The target here is a plasmid stabilization protein from Bosea, and the binder is a minibinder of 89 residues. Everything said below about structure and about binding was computed from structural models; none of it was measured at the bench.

Target sequence: MRRFDLVFLPEARDDLDSLYAWIADQSGERVADHFIARLRSFCFNLTFAPERGQRRDELLPGLRLIGCRRRATIAFTIRRDAVVILRIAYRGRDVDALFAPAARP

Starting binder sequence: GPINYNLELNEELGTLVIQADPDEPPDPNAPDVIVIIWEDGKFYVKVSGEPEPKEFKSFEELEKYLKKFKKMLSKNGVYEKVIEILRKQ

Modelled complex:
Amino acid sequence: MRRFDLVFLPEARDDLDSLYAWIADQSGERVADHFIARLRSFCFNLTFAPERGQRRDELLPGLRLIGCRRRATIAFTIRRDAVVILRIAYRGRDVDALFAPAARP
Amino acid sequence: GPINYNLELNEELGTLVIQADPDEPPDPNAPDVIVIIWEDGKFYVKVSGEPEPKEFKSFEELEKYLKKFKKMLSKNGVYEKVIEILRKQ
């Protein structure tokens, strides 16, 4: 049984929108829809066993990175009773740069 | 065809994660991840893309269900490793 809520922060929602737009432009809306749905389902599945991925506490305390196929890296944390998706980095993006001190909002 | 899956076992939490290797290309017919959870002889299986976990009251029932993944998990003995791990729980 699932024990954690799933939360996408505004920047992660923006990342998903950007990824959708890029894939839709390259491969059509059907392909983009399927890809985003699978990515959201992958994120939802984290709530059943959230202690996964690579710990990167040096970038942000509690940060975890986990790859979803060749297309995305998901940055998330575990807070109380929620898995919080911070960023979704498309293939070829420098994930470390997203959390560097100079890049933080 | 079958793709590479990685296994992550956490006996303290009673979980086994079967995740498609991040280097595998997208495959609409292969789940991205399967999470198996056990406690007190019961098992729960959550397959990515399916909204709800399935409950199994014994390893025997779980093994029958998992046979449908045998071909998909056939590379590098992954299916056999999964069954071996779960039988011990």
């Amino acid at each position: 049984m699932r024990r954690f809520d799933l939360v996408f922060l505004p920047e992660a929602r923006d990342d998903l929108d950007s990824l959708y737009a890029w894939i839709a432009d390259q491969s059509g809306e059907r392909v983009a829809d399927h890809f985003i749905a699978r990515l959201r389902s992958f994120c939802f599945n984290l709530t059943f066993a959230p202690e996964r991925g690579q710990r990167r506490d040096e970038l942000l305390p509690g940060l975890r990175l986990i790859g979803c196929r060749r297309r995305a890296t998901i940055a998330f944390t575990i807070r109380r009773d929620a898995v919080v998706i911070l960023r979704i980095a498309y293939r070829g993006r420098d994930v470390d740069a997203l959390f560097a001190p100079a890049a933080r909002p | 065809g079958p793709i590479n899956y990685n296994l992550e076992l956490n006996e303290e939490l009673g979980t086994l994660v079967i995740q498609a290797d991040p280097d595998e290309p997208p495959d609409p017919n292969a789940p991205d991840v399967i999470v198996i959870i056990w406690e007190d002889g019961k098992f729960y299986v959550k397959v990515s893309g399916e909204p709800e976990p399935k409950e199994f009251k014994s390893f025997e029932e779980l093994e029958k269900y998992l046979k449908k993944f045998k071909k998909m998990l056939s590379k590098n003995g992954v299916y056999e490793k999964v069954i071996e791990i779960l039988r011990k729980q």

The starting design lay across a target surface built from one helix, a neighboring strand and the loops beside them. The binder's strand 2 ran over it, with V17 against the target's R52 and Q19 against F42 and I66, while the Q19 side chain also hydrogen-bonded to the backbone of G67. The binder loop from P22 to D32 followed the target's R69 and R70, largely through backbone hydrogen bonds, and D32 formed salt bridges with R38 and R69. Next to it, V33 sat on F42 and N45. At the far end, K46 lay against F44 and F48, and P53 also met F48. Each step below altered one or two binder residues in the running best, meaning the strongest predicted design up to that point.

The first step was E8->F. E8, on the binder's strand 1, made only slight contact with the target's E51 and R52. The substitution appeared detrimental to predicted binding, so the starting design remained the running best. The model could not settle on a position for F8. A plausible reason is that an uncharged aromatic ring gained little beside the charged R52.

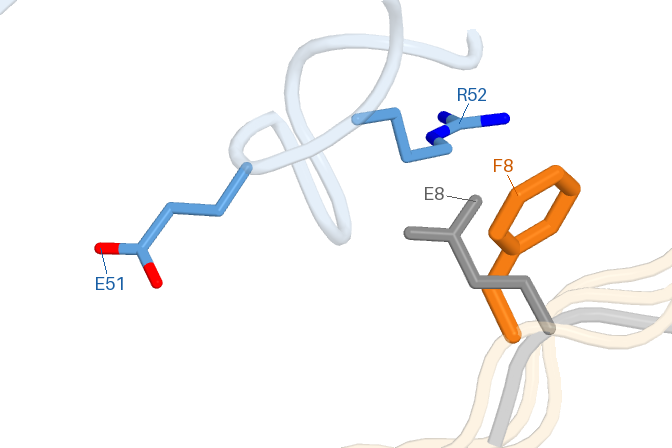
Close-up of E8->F, with the old side chain in gray, the new one in orange and the target's E51 and R52 in blue. Throughout, dashed lines are the polar contacts of just the one model drawn; the text follows the consensus of the predictions, so the two can differ.

The next step was P26->D, in the binder loop that follows strand 2. P26 had only grazed R69 and R71. In the P26->D variant, the predicted bond with the target was stronger than in the running best, and D26 was carried forward. The new side chain formed salt bridges with both arginines, while P25, A30 and P31 gave up contacts with R69 or R70. The likely gain was a negative charge set among positive ones.

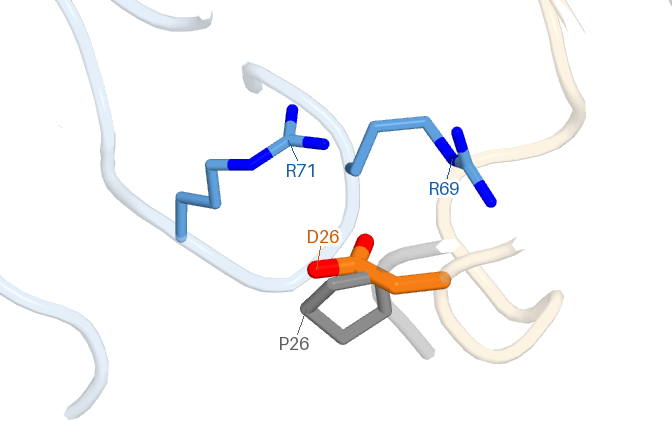
Close-up of P26->D beside the target's R69 and R71.

K57->D followed, in a loop where K57 had no lasting contact with the target. The substitution was predicted to be neutral with respect to affinity, and K57 was kept. D57 did not reach the target either. Even a full reversal of charge probably counts for little at a position this detached.

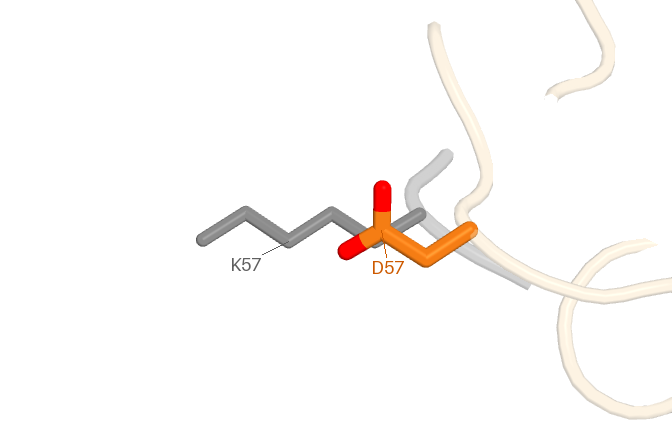
Close-up of K57->D, where no target residue is close enough to be drawn.

Two loop residues then changed together, P22->K and D32->A. The P22 side chain touched R69 and R70 only lightly. D32, in the running best, held salt bridges with R38, R69 and R71 and also lay against R69. The pair appeared detrimental to predicted binding and was dropped. Neither new side chain could be placed reliably. Alanine cannot replace the lost charge, and lysine brings a positive one towards arginines, but this step could not apportion the blame.

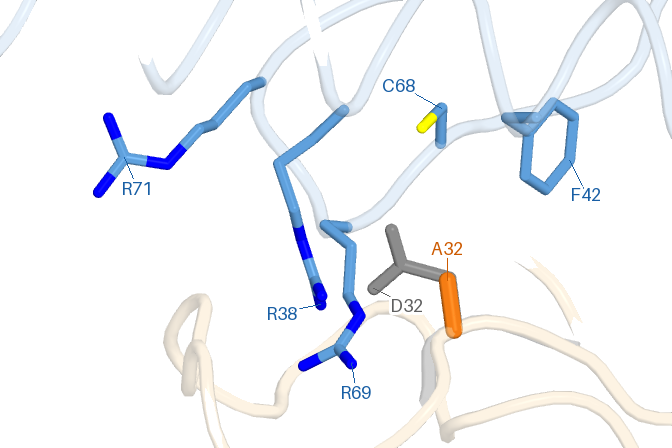
Close-up of D32->A, with the target's R38, F42, C68, R69 and R71.

D32->S tested the same aspartate alone, with its three salt bridges to R38, R69 and R71 again at stake. In this variant, the predicted bond with the target was far weaker than in the running best, which stayed unchanged. S32 had no dependable position in the model. Serine is small and polar but carries no charge, so the missing negative charge is the likely cause.

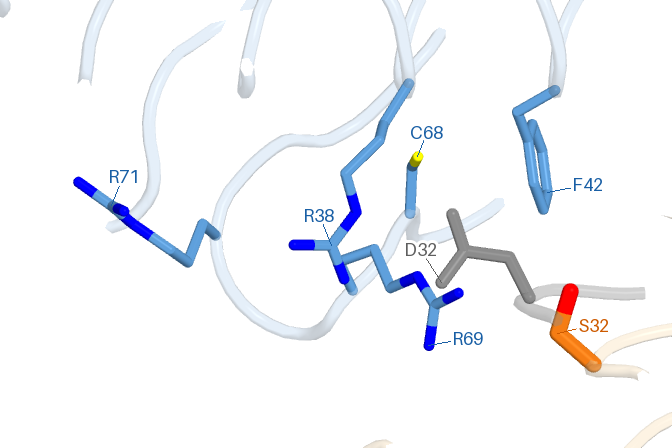
Close-up of D32->S, with the target's R38, F42, C68, R69 and R71.

In the next step, D32->P was joined by V33->P. D32 brought the same arginine contacts, and V33, the first residue of strand 3, lay on F42 and N45. The double substitution was predicted to reduce affinity for the target greatly, and the running best stood. Neither proline was confidently positioned. Losing the charge at 32 probably hurt, though the share owed to position 33 remained unknown.

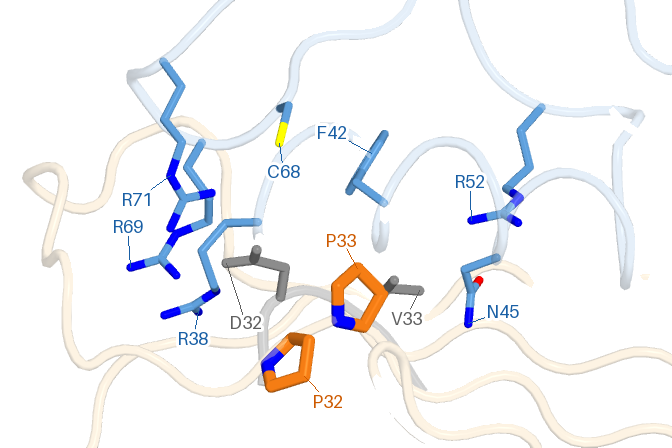
Close-up of D32->P and V33->P, laid onto the earlier design's pose, with the target's R38, F42, N45, R52, C68, R69 and R71.

A30->R and P51->E came next, in two separate loops. A30 used its backbone to hydrogen-bond to R38, and P51 just brushed F44. Together the substitutions appeared detrimental to predicted binding, and both were discarded. The model gave no trustworthy position for R30 or E51. An added positive charge near R38 may have been unfavorable, but the two changes were never separated.

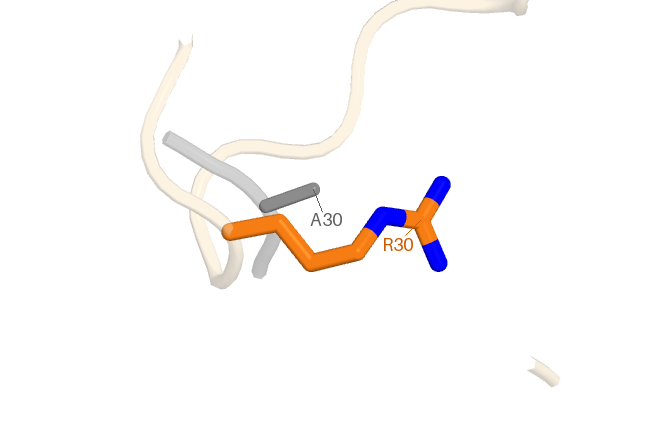
Close-up of A30->R, where no target residue is close enough to be drawn.

Q19->M replaced a polar side chain on strand 2 with a nonpolar one of similar length. In the running best, Q19 lay against F42. In the Q19->M variant, the predicted bond with the target was about as strong as in the running best, and Q19 was retained. M19 still lay against F42, which probably explains why so little changed.

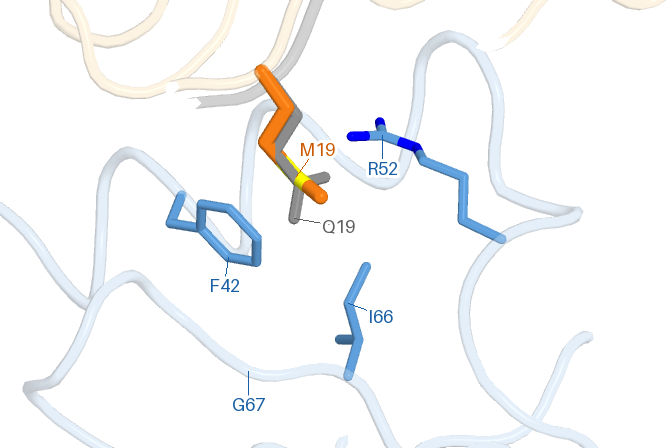
Close-up of Q19->M, with the target's F42, R52, I66 and G67.

Y44->F and E52->K were then made together. Y44, on strand 4, lay against M1, and E52, in the following loop, formed a salt bridge with R3. The pair was predicted to reduce affinity for the target, so neither was kept. F44 still met M1, whereas K52 found no steady partner. G49 gained a backbone hydrogen bond to S41, evidently without making up the difference. Exchanging an acid for a base near R3 is a reasonable suspect, though not an isolated one.

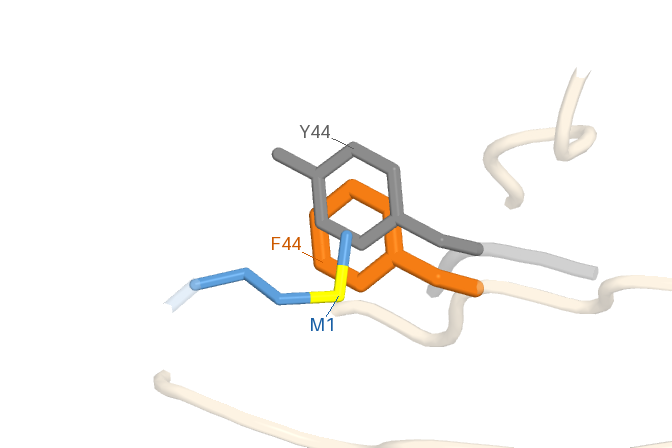
Close-up of Y44->F beside the target's M1.

D32->Y returned to the aspartate that bridged R38, R69 and R71, this time with a large aromatic side chain. The substitution appeared strongly detrimental to predicted binding, and D32 stayed. No reliable position emerged for Y32. Its bulk and its hydroxyl group evidently did not stand in for a negative charge.

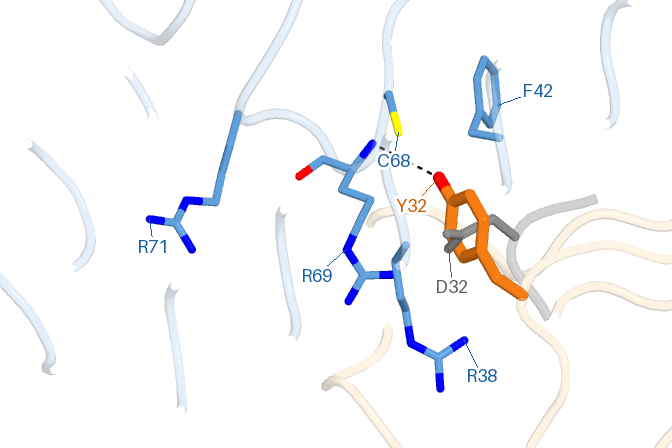
Close-up of D32->Y, with the target's R38, F42, C68, R69 and R71.

The following step combined P28->E and S48->A, both in loops. P28 barely met R38, and S48 had slight contact with S41 and N45. In this variant, the predicted bond with the target was far stronger than in the running best, and both substitutions were carried forward. E28 lay loosely near R30, H34 and R38, and A48 near N45. Elsewhere, E8 formed a salt bridge with R52, Q19 a hydrogen bond to R52, and E24 a backbone hydrogen bond to R69. A negative charge near R30 and R38 may have helped, but such light direct contacts do not fully explain so large a gain, nor can it be divided between the two changes.

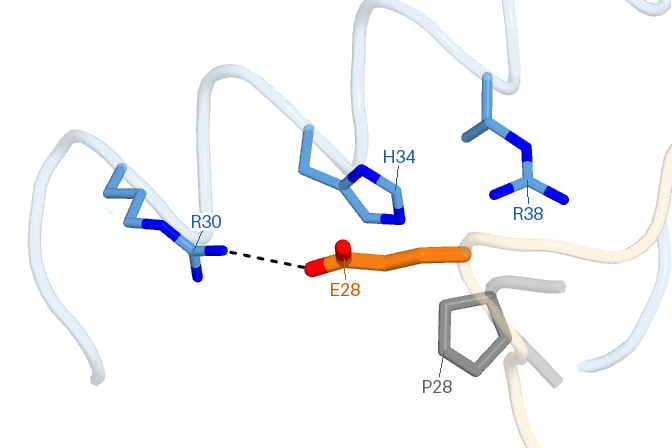
Close-up of P28->E beside the target's R30, H34 and R38.

E24->L and D32->N came as another pair. E24 was hydrogen-bonding to R69 through its backbone, and D32 still held its three arginines. The double substitution was predicted to reduce affinity for the target greatly, and it was set aside. Both new side chains were left without a confident position. Asparagine is nearly the size of aspartate but neutral, which again points to charge at 32, although E24->L may have contributed.

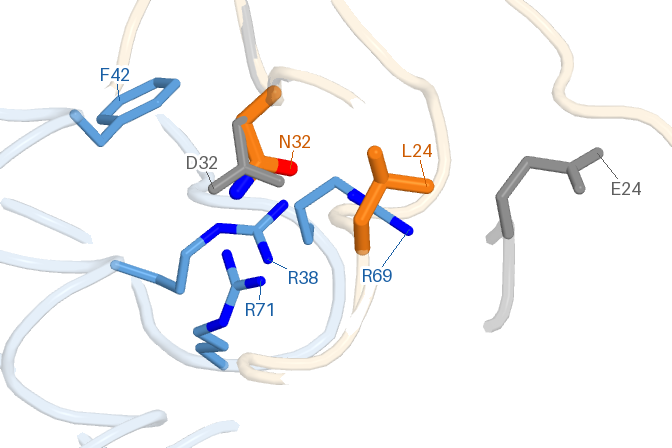
Close-up of D32->N and E24->L, laid onto the earlier design's pose, with the target's R38, F42, R69 and R71.

E28->N revisited a residue introduced two steps earlier, which touched R30, H34 and R38 only lightly. The substitution appeared beneficial to predicted binding, and N28 joined the running best. Its side chain hydrogen-bonded to R69 and its backbone to R38. E24 now paired with the backbone of R70, while D26 kept its salt bridge with R71 but lost the one with R69. A neutral polar side chain able to hydrogen-bond seems to have served better here than a loosely placed charge.

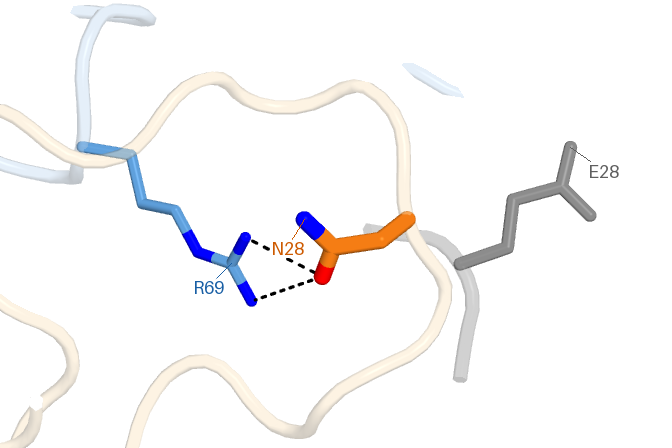
Close-up of E28->N beside the target's R69, with the old binder laid onto the new pose.

D26->E kept the negative charge and lengthened the side chain. D26 was bridging R71. In the D26->E variant, the predicted bond with the target was weaker than in the running best, so D26 remained. E26 lay against R71 without forming the salt bridge, and P22 lost its backbone pairing with R70. The extra length probably suited this spot poorly.

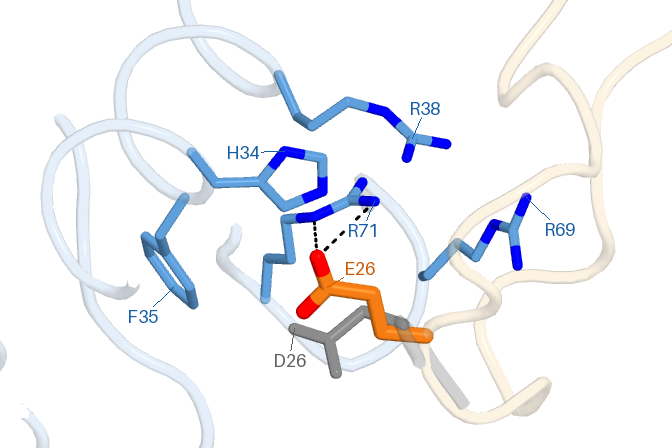
Close-up of D26->E, with the target's H34, F35, R38, R69 and R71.

E8->I returned to strand 1, where E8 now formed a salt bridge with R52. The substitution was predicted to reduce affinity for the target, and E8 was kept. I8 still lay against R52, but a nonpolar side chain cannot answer the arginine's charge, which is the probable reason.

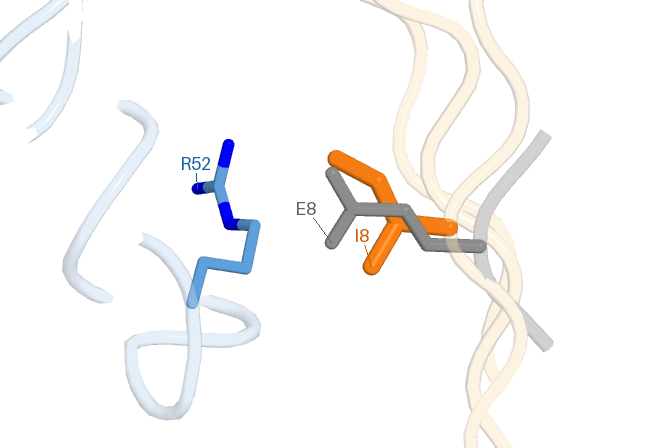
Close-up of E8->I beside the target's R52.

V33->D placed an acid at the start of strand 3, where V33 had lain on F42 and N45. The substitution appeared beneficial to predicted binding, and D33 was carried forward. It kept both of those contacts, added hydrogen bonds to N45 from its side chain and its backbone, and formed a salt bridge with R52. These new polar partners likely outweighed the loss of the N28 backbone hydrogen bond to R38 and of P25's contact with R70.

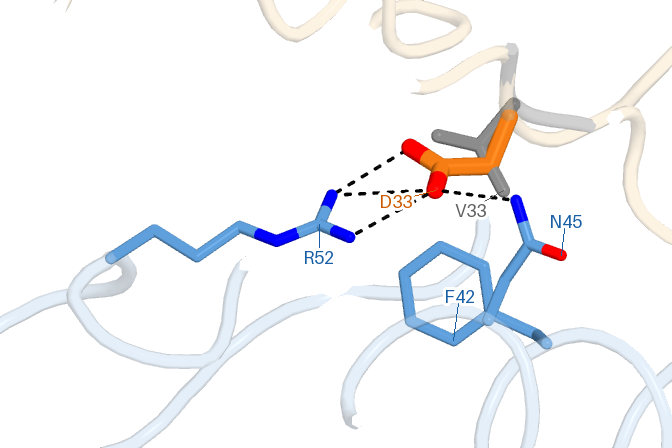
Close-up of V33->D, with the target's F42, N45 and R52.

D32->Q tried a longer, neutral, polar side chain in place of the aspartate bridging R38, R69 and R71. In this variant, the predicted bond with the target was far weaker than in the running best, and D32 stayed. Q32 rested on R38 only. Q19 also left F42, I66 and G67 to hydrogen-bond with R52. Polarity without charge again appeared insufficient.

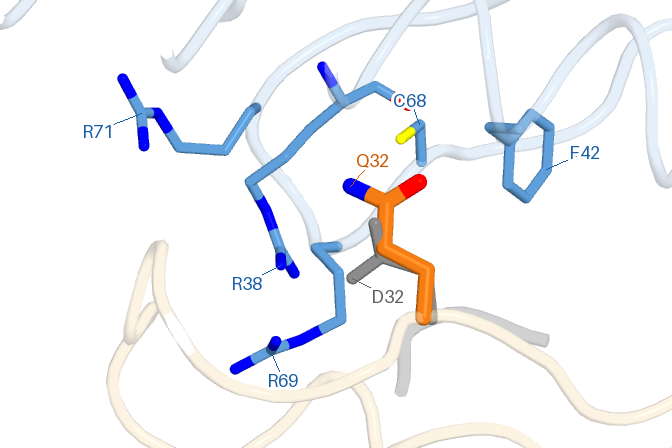
Close-up of D32->Q, with the target's R38, F42, C68, R69 and R71.

E8->N then exchanged the strand 1 acid, now lying against R52, for a neutral polar residue. The substitution was predicted to be roughly neutral with respect to affinity, and E8 was retained. N8 scarcely met R52, but Q19 gained a hydrogen bond to that arginine, while E52 lost its salt bridge with R3. A polar residue seems tolerable here, perhaps because D33 also engaged R52.

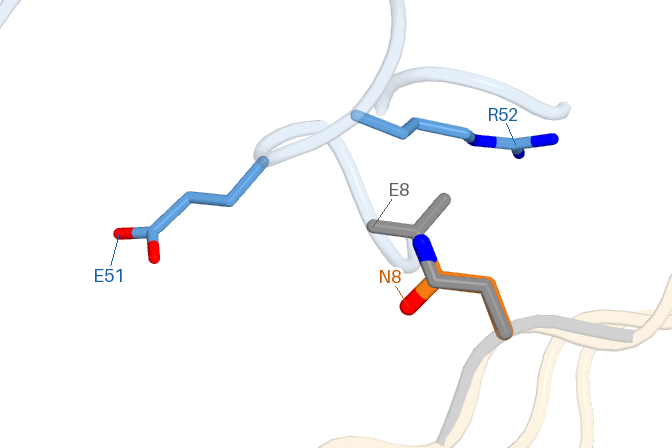
Close-up of E8->N beside the target's E51 and R52.

L13->I reshaped a nonpolar side chain in the loop after strand 1, where L13 touched E51. The substitution appeared inconsequential for predicted binding, and L13 stayed. I13 had no steady contact with the target, so the touch on E51 probably carried little weight.

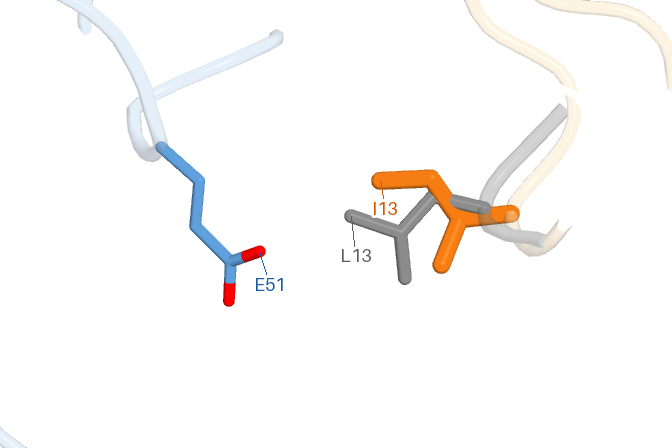
Close-up of L13->I beside the target's E51.

That was the last step. The overall best was the design reached with V33->D, which differs from the start by D26, N28, D33 and A48 and was predicted to bind far more strongly.

Final binder sequence: GPINYNLELNEELGTLVIQADPDEPDDNNAPDDIVIIWEDGKFYVKVAGEPEPKEFKSFEELEKYLKKFKKMLSKNGVYEKVIEILRKQ

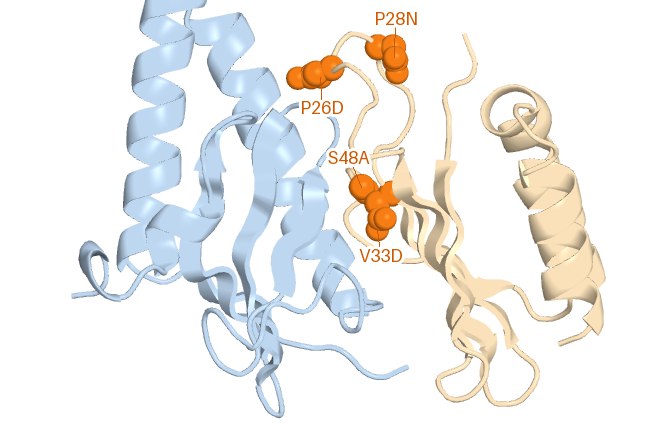
The whole final complex, with the target in pale blue, the binder in pale orange and the side chains that differ from the start as orange spheres.

What this target wants, according to the predictions, is negative charge placed precisely among its arginines. Position 32 carries the clearest demand. Aspartate there met R38, R69 and R71, and every replacement tested was predicted to be worse. Serine, tyrosine and glutamine showed this alone, while alanine, proline and asparagine were tested with a second change. Small size, bulk or polarity did not compensate.

Position 26 also favors aspartate, which reaches R71, but charge alone is not enough, since the longer glutamate was predicted to be weaker. Position 33 favors aspartate over valine, as it can serve N45 and R52 while staying against F42. Proline there was tested only alongside the loss of D32. At position 28, asparagine, with its hydrogen bond to R69, was favored over glutamate. Glutamate's own advantage over proline came together with S48->A, so the value of A48 remains unproven.

Elsewhere the predictions are more permissive. Position 8, facing R52, accepts glutamate or asparagine but disfavors phenylalanine and isoleucine. Position 19 accepts glutamine or methionine against F42, and positions 13 and 57 tolerated the single changes tried. Near R3, keeping the acid at 52 is prudent, though its replacement was tested only with Y44->F. Added positive charge at 22 or 30 is best treated with caution for the same reason: each appeared only in a weaker pair. For a new binder, the predictions favor securing the aspartate at 32 first, then fitting short acidic or hydrogen-bonding side chains around it, and avoiding nonpolar replacements where an arginine needs a polar partner.